# Nanobody Replacements at the Surface of Lisr_2582

The target was the UPF0235 protein Lisr_2582 from Legionellales.

Target sequence: MSSQADNDWYKILTDGIELFLYIKPGSKKNEIIGLHAGKLKIKVNSPPQEGKANKVLIKFLSSKCNIPRSRFILRKGENSRIKTLFIHCEPRQIFSALKKDLLNL

Starting nanobody, numbered sequentially along its chain: EVQLVESGGGLVRAGGSLRLSCAASLRTFSSKFKGAGWFRQDPGKEREFVAAINLDGSFTSYPDSVKGRFTISKDNARNAVYLQMNNLKPEDTAVYYCAVTSEEYFSRSSIQYWGQGTQVTVSS

Here is the predicted structure of the unmutated complex.
């Protein structure tokens, strides 16, 4: 989990973790599918319009990681496929929740 | 209807400090809003996240660019939010906007009400 490639998609901070994401909207289901240019690639079941994909993305990760949505802050990439998402949590919560998805890489 | 009124902006030399204030002007909506924060905007760019606070007081968040220098706080009795900005750098020059959201997460698109903005200018 802590290889150089894995470190490219996240940054551990004192109060949580920043995720660097590559988002593909317009999919039929929400799914973590791997790394893309060192970012965590996620398909979301949402139109590509302005805040809709962001809301679906955050709801998806919140449910998958069992972390309340109130802990999520979209810091960069509001209208971009490349997003920086901060989560106020213990980083292990993210690594544990995503272990299975990352092993399928 | 909610109005957010910012104050405290201005011109300051690098290394200096400013304290921004943001108050709801007419009615308290604290039971409707879950988060508040500050964004800033350079000309021609999108508004950039600067600080967020849960209005129930559970946590605050900052990007690395301001962490350790900026502090967001709230005053529930006054229905107000503050941004203490220390050790200011020319890169911090921007229009600063107060923002509130009723959504559970904090992002630019989740913001329901924005202030009018206050200019902060940091000179060398």
């Amino acid at each position: 989990m802590s290889s150089q490639a894995d470190n490219d998609w996240y940054k551990i901070l004192t109060d949580g973790i920043e995720l660097f994401l590559y988002i593909k909207p317009g999919s039929k289901k929400n799914e973590i599918i791997g790394l893309h240019a060192g970012k965590l690639k996620i398909k979301v079941n949402s139109p590509p319009q302005e805040g809709k994909a962001n809301k679906v993305l955050i709801k998806f990760l919140s449910s998958k990681c069992n972390i309340p949505r109130s802990r999520f802050i979209l810091r960069k990439g509001e209208n971009s496929r490349i997003k920086t998402l901060f989560i106020h949590c213990e980083p292990r919560q993210i690594f544990s929740a995503l272990k299975k998805d990352l092993l399928n890489l | 209807e909610v109005q957010l009124v910012e104050s405290g902006g201005g011109l300051v030399r690098a290394g200096g400090s400013l304290r921004l204030s943001c108050a709801a002007s007419l009615r308290t909506f604290s039971s409707k809003f879950k988060g508040a924060g500050w964004f800033r905007q350079d000309p021609g760019k999108e508004r950039e996240f600067v600080a967020a606070i849960n209005l129930d007081g559970s946590f605050t968040s900052y990007p690395d660019s301001v962490k350790g220098r900026f502090t967001i706080s709230k005053d529930n009795a006054r229905n107000a939010v503050y941004l203490q900005m220390n050790n200011l750098k020319p890169e911090d020059t921007a229009v600063y906007y107060c923002a509130v959201t009723s959504e559970e997460y904090f992002s630019r698109s989740s913001i329901q009400y924005w202030g009018q903005g206050t200019q902060v200018t940091v000179s060398s």

All structures and binding effects here are computational predictions, not experimental measurements.

## CDR3 and neighboring CDR2

For E104V+S109Y, predicted affinity showed a steep decline from the baseline, the starting nanobody. In CDR3, E104 had formed a salt bridge with target R69 and a backbone hydrogen bond with target S70, while S109 had hydrogen-bonded to target E78. The variant had no reliable pose, and neither replacement could be blamed individually.

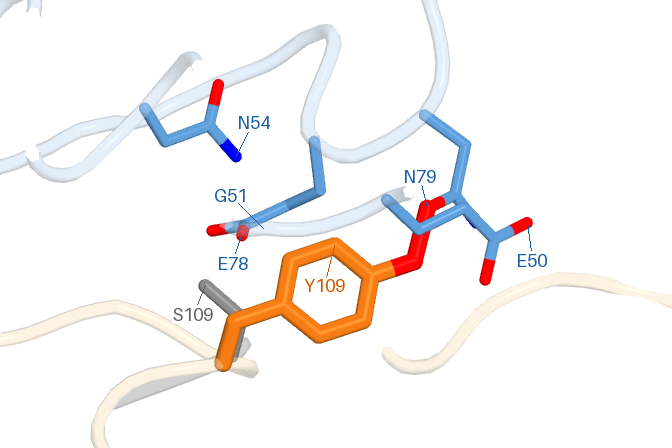
S109Y near target G51, N54, E78 and N79, with the old side chain gray, the new one orange and target residues blue. Throughout, dashed lines are the polar contacts of just the one model drawn; a bond that most other predictions lack is treated as absent in the text.

In silico, the N54D variant's affinity declined relative to the baseline. The binder's N54, in CDR2, had only grazed target S70, a contact too slight to explain the decline or the uncertain pose.

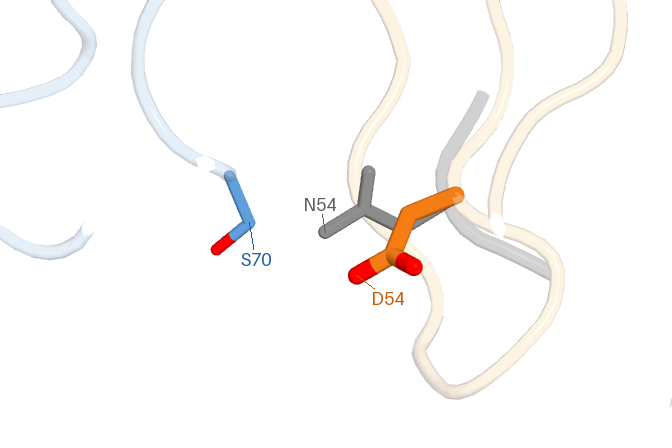
Binder replacement N54D beside target S70.

E104S left predicted affinity about where it was, and was not adopted. Serine kept the packing on target R69 and the backbone bond with target S70, and exchanged the salt bridge for a hydrogen bond. Binder R108 also gained a salt bridge with target E50. The charge at position 104 therefore appeared dispensable.

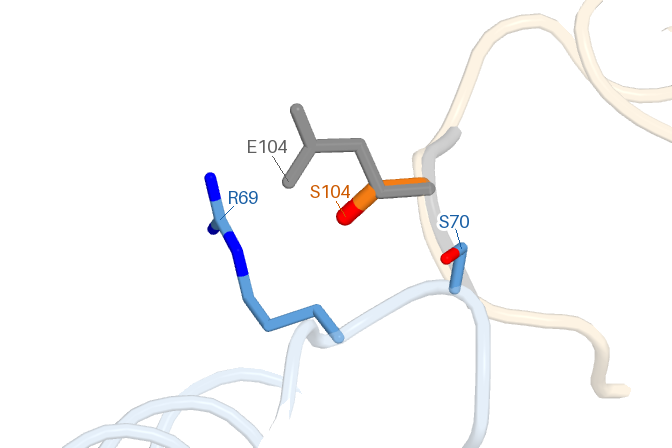
E104S with target R69 and S70.

## The center of CDR3 and its flanks

For Y105E, computed affinity fell below the baseline. The CDR3 tyrosine had packed against target K55 and I58, in a helix, and F72, in a strand. Glutamate gave no dependable pose, probably because a short, charged side chain could not cover this largely nonpolar patch.

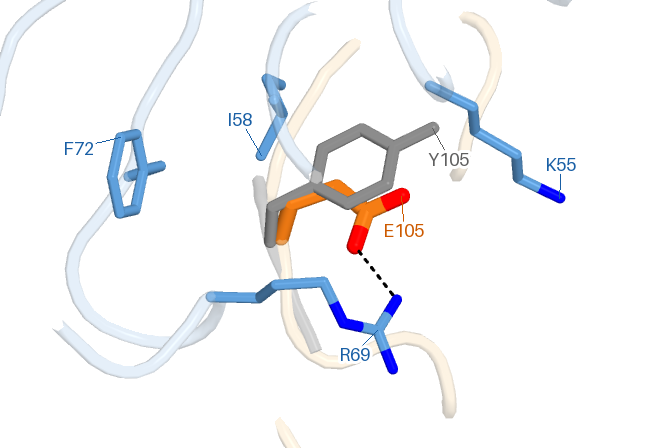
Y105E with target K55, I58, R69 and F72.

In silico, the E103R+E104Y variant's affinity dropped far below the baseline. The glutamates had formed salt bridges with target K55 and R69, respectively, and no convincing pose survived their removal. Arginine facing lysine may have been repulsive, although the bulky tyrosine could also have contributed.

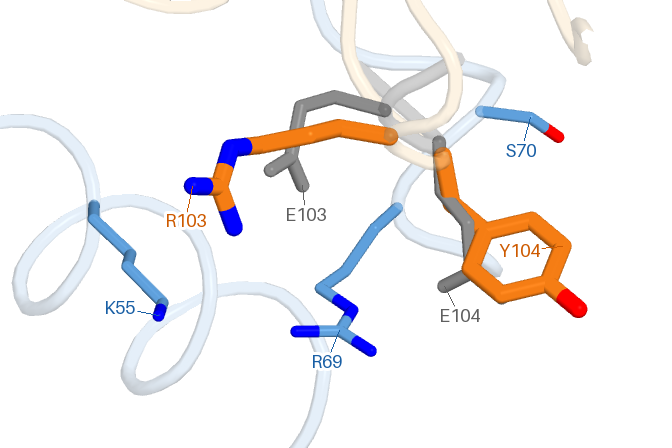
E103R+E104Y with target K55, R69 and S70.

Y105R greatly diminished predicted affinity and left the pose uncertain. Arginine presumably matched the ring's packing on target I58 and F72 poorly, while bringing positive charge near target K55.

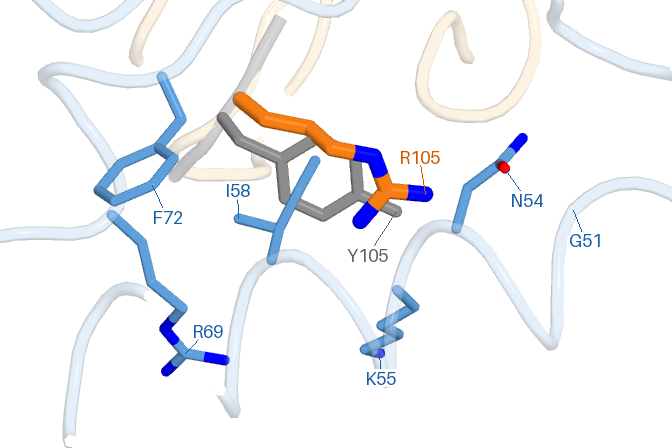
Y105R, superimposed on the earlier design's pose, with target K55, I58, R69 and F72.

For F59L+Y105I, the prediction was a large decline from the baseline. F59, in CDR2, had rested against target R71 and H88. Both replacements kept hydrophobic character but gave up a broad, flat ring. No reliable pose emerged, and their effects could not be separated.

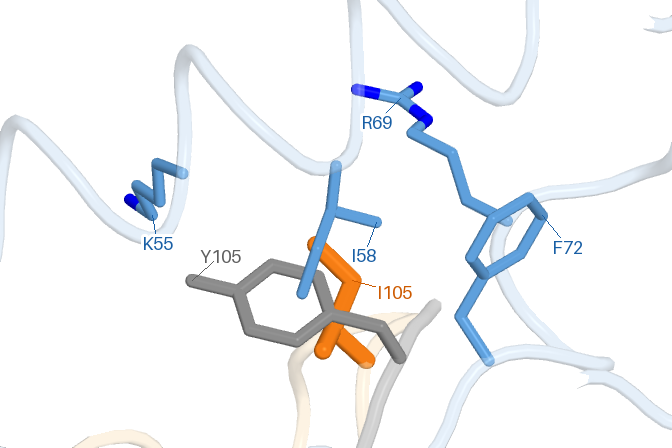
Y105I with target K55, I58, R69 and F72.

In silico, the Y105I+S107T variant's affinity also fell steeply, without a credible pose. Binder S107 had packed on target L74, beside the tyrosine's patch. Side chains branched close to the backbone may have fitted poorly here, but isoleucine was never tested alone.

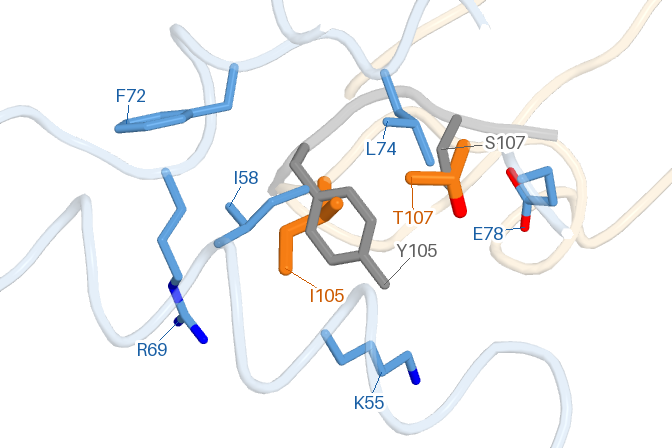
Y105I+S107T with target K55, I58, F72, L74 and E78.

Y105K sharply reduced computed affinity and gave no settled pose. Like arginine, lysine offered a flexible chain with a positive tip, probably a poor substitute for a ring lying against target K55, I58 and F72.

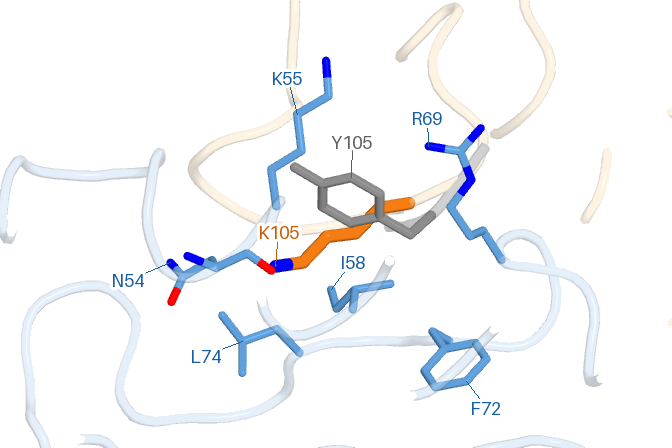
Y105K, superimposed on the earlier design's pose, with target K55, I58, F72 and L74.

For S61T+S107R, predicted affinity lay far below the baseline. S61, in CDR2, had only brushed target I73 and F86, whereas S107 had sat against target L74. Crowding by arginine was plausible, but the paired replacements and uncertain pose left the cause open.

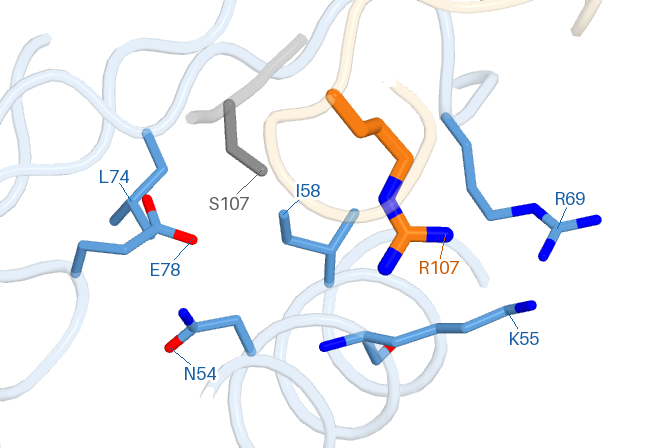
S107R, superimposed on the earlier design's pose, with target N54, K55, L74 and E78.

In silico, the Y105N variant's affinity declined heavily, again without a trustworthy pose. Since neutral asparagine also fared badly, lost aromatic packing on target I58 and F72 seemed the common cause at this position. Glutamate's milder penalty may have reflected attraction to target K55.

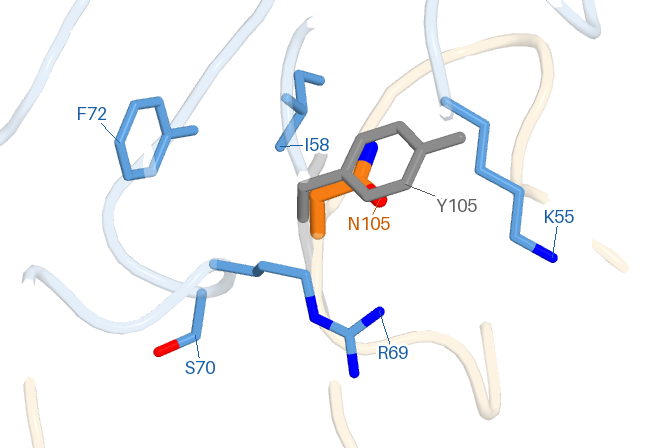
Y105N with target K55, I58, R69 and F72.

## The edges of CDR2 and CDR3

G57D improved predicted affinity and became the baseline. Neither glycine nor aspartate held a steady target contact from this CDR2 position. Elsewhere, binder S61 gained packing on target I73, while binder S109 lost its packing on target E78. These shifts did not clearly explain the gain, though an acid may have suited the basic surface nearby.

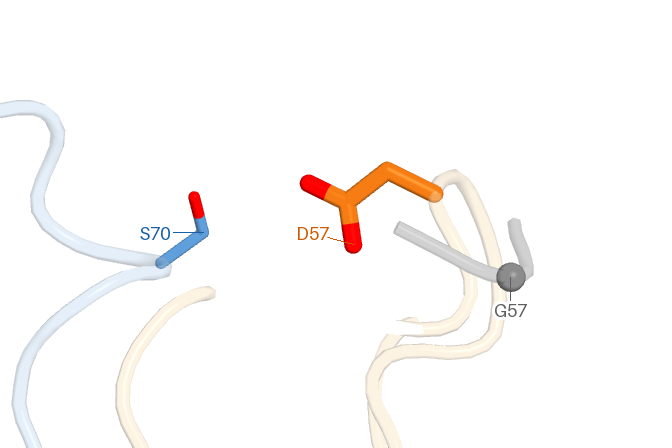
G57D near target S70, with the earlier binder superimposed on the variant's pose.

For S110D, computed affinity rose above the baseline, and the replacement was carried forward with G57D. This CDR3 position had no persistent target contact before or after, so the benefit was probably indirect. Binder D57 gained a salt bridge with target R71, binder R108 gained one with target E78, and binder S109 packed on E78 again. Meanwhile, binder F49 and S61 lost contacts with target R75, and binder D64 lost its salt bridge with target K11.

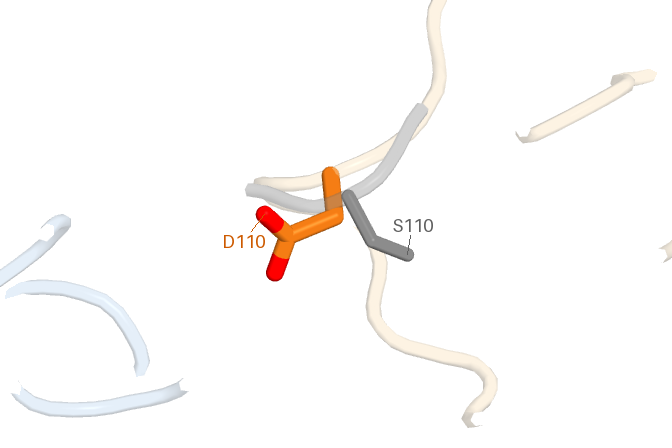
S110D, with no target residue close enough to be drawn.

In silico, the E104S variant's affinity was on par with this updated baseline, so it was again set aside. Serine gave up the salt bridge but still packed on target R69, suggesting that fit mattered more than charge.

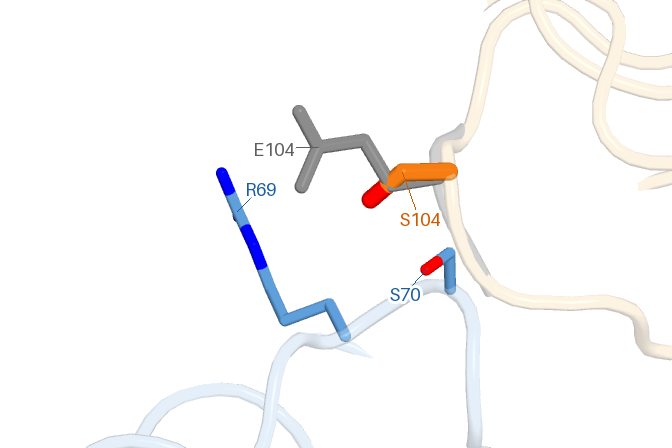
E104S beside target R69 and S70.

E104S+S109D raised predicted affinity, and both replacements entered the baseline. S104 still packed on target R69. D109 kept serine's packing on target E78 and added hydrogen bonds to the backbone and side chain of target N79. Because E104S alone had been neutral on the same background, the gain probably came from the aspartate, whose carboxylate could accept hydrogen bonds from this target loop.

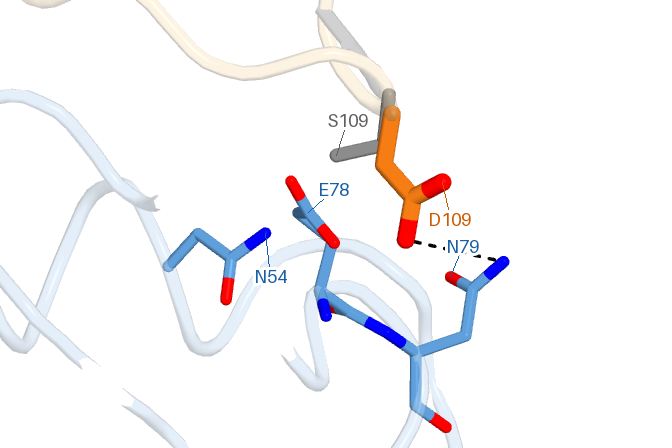
S109D with target N54, E78 and N79.

For S61G, predicted affinity showed a large decline from the baseline. By now, binder S61 packed on target I73 and H88 and hydrogen-bonded to H88. Glycine, lacking a side chain, kept only a glancing contact with I73, and binder S104 lost its packing on target R69. The small hydroxyl side chain thus appeared to help seat CDR2 against the target's strands.

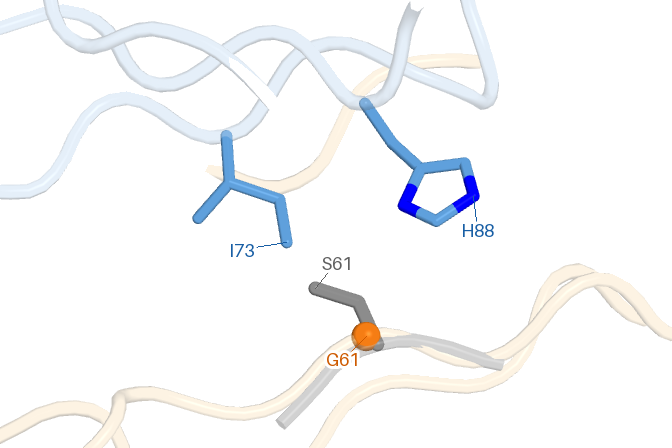
S61G with target I73 and H88.

In silico, the D57S variant's affinity fell well short of the baseline. In that baseline, D57 had a hydrogen bond with target S70 and a salt bridge with target R71; serine, like the original glycine, held no lasting contact. Binder N54 and S104 also lost their packing on target S70 and R69, respectively. A new bond from the backbone of binder Y62 to target R75 evidently did not compensate.

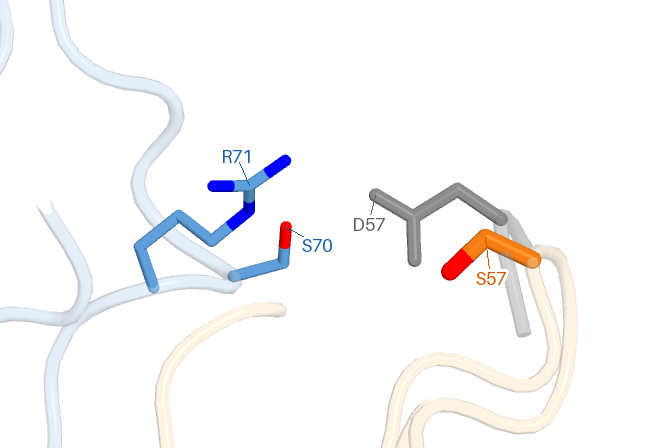
D57S with target S70 and R71.

D110E severely diminished computed affinity. Binder D110 had come to hydrogen-bond with target N54, but glutamate made no stable contact. Binder D109 picked up a bond to that asparagine, while binder S104 lost its packing on target R69. With the charge unchanged, the extra methylene probably spoiled the local geometry.

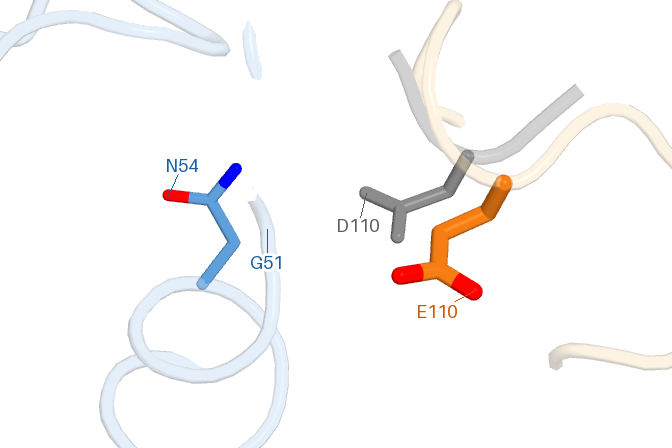
D110E with target G51 and N54.

For S104T, predicted affinity declined from the baseline. Serine had packed on target R69, whereas threonine only skimmed target R69 and S70. Since both serine and the longer glutamate had been tolerated, branching next to the backbone was a likelier obstacle than size alone.

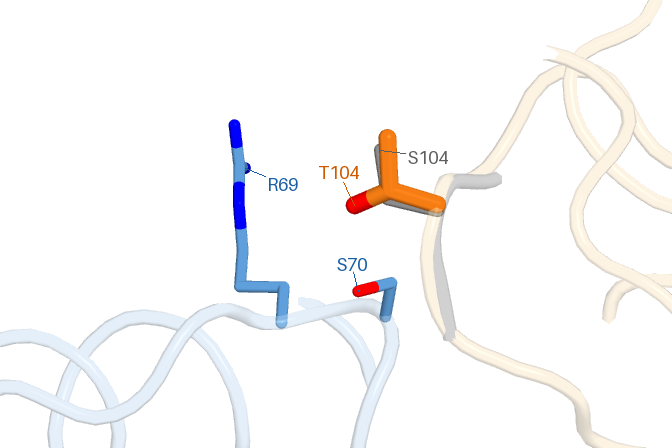
S104T with target R69 and S70.

## The interface as a whole

The best design carried G57D+E104S+S109D+S110D. Its predicted affinity was far better than that of the starting nanobody, and its interface was modelled with confidence.

Final sequence: EVQLVESGGGLVRAGGSLRLSCAASLRTFSSKFKGAGWFRQDPGKEREFVAAINLDDSFTSYPDSVKGRFTISKDNARNAVYLQMNNLKPEDTAVYYCAVTSESYFSRDDIQYWGQGTQVTVSS

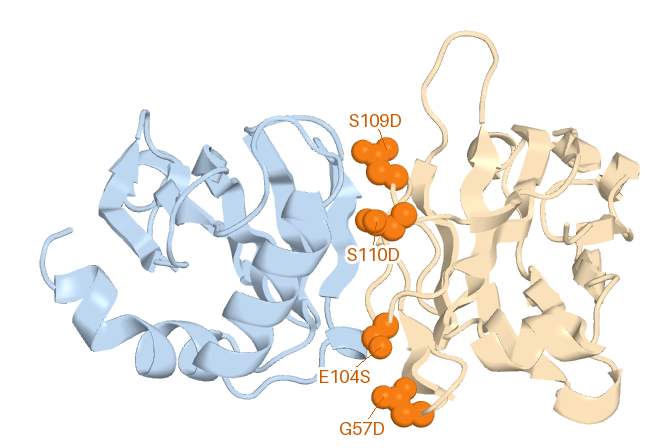
The final complex, with the target pale blue, the binder pale orange and side chains that differ from the start as orange spheres.

The predictions favored a CDR3 with an aromatic center. Binder Y105 covered target N54, K55, I58 and F72, while the backbone of binder F106 paired with the target strand at F72 and L74. Binder F49 and F59 added packing on target I73 and on target R71 and H88, respectively, although neither was varied alone.

Around this center, the predictions favored short polar side chains: aspartate at binder position 57 for target S70 and R71, at 109 for target N79, and at 110 for target N54. Serine suited binder position 61, against target I73 and H88, and unbranched serine or glutamate suited 104. Binder E103, R108 and K67 supplied salt bridges to target K55, E78 and D15, though their individual worth was not isolated.

The changes to avoid, according to the predictions, were charged or small polar substitutes for binder Y105, glycine at 61, serine at 57, threonine at 104 and glutamate at 110. Aspartate at binder position 54 was also disfavored, so negative charge appeared to help only where its position and reach matched the target.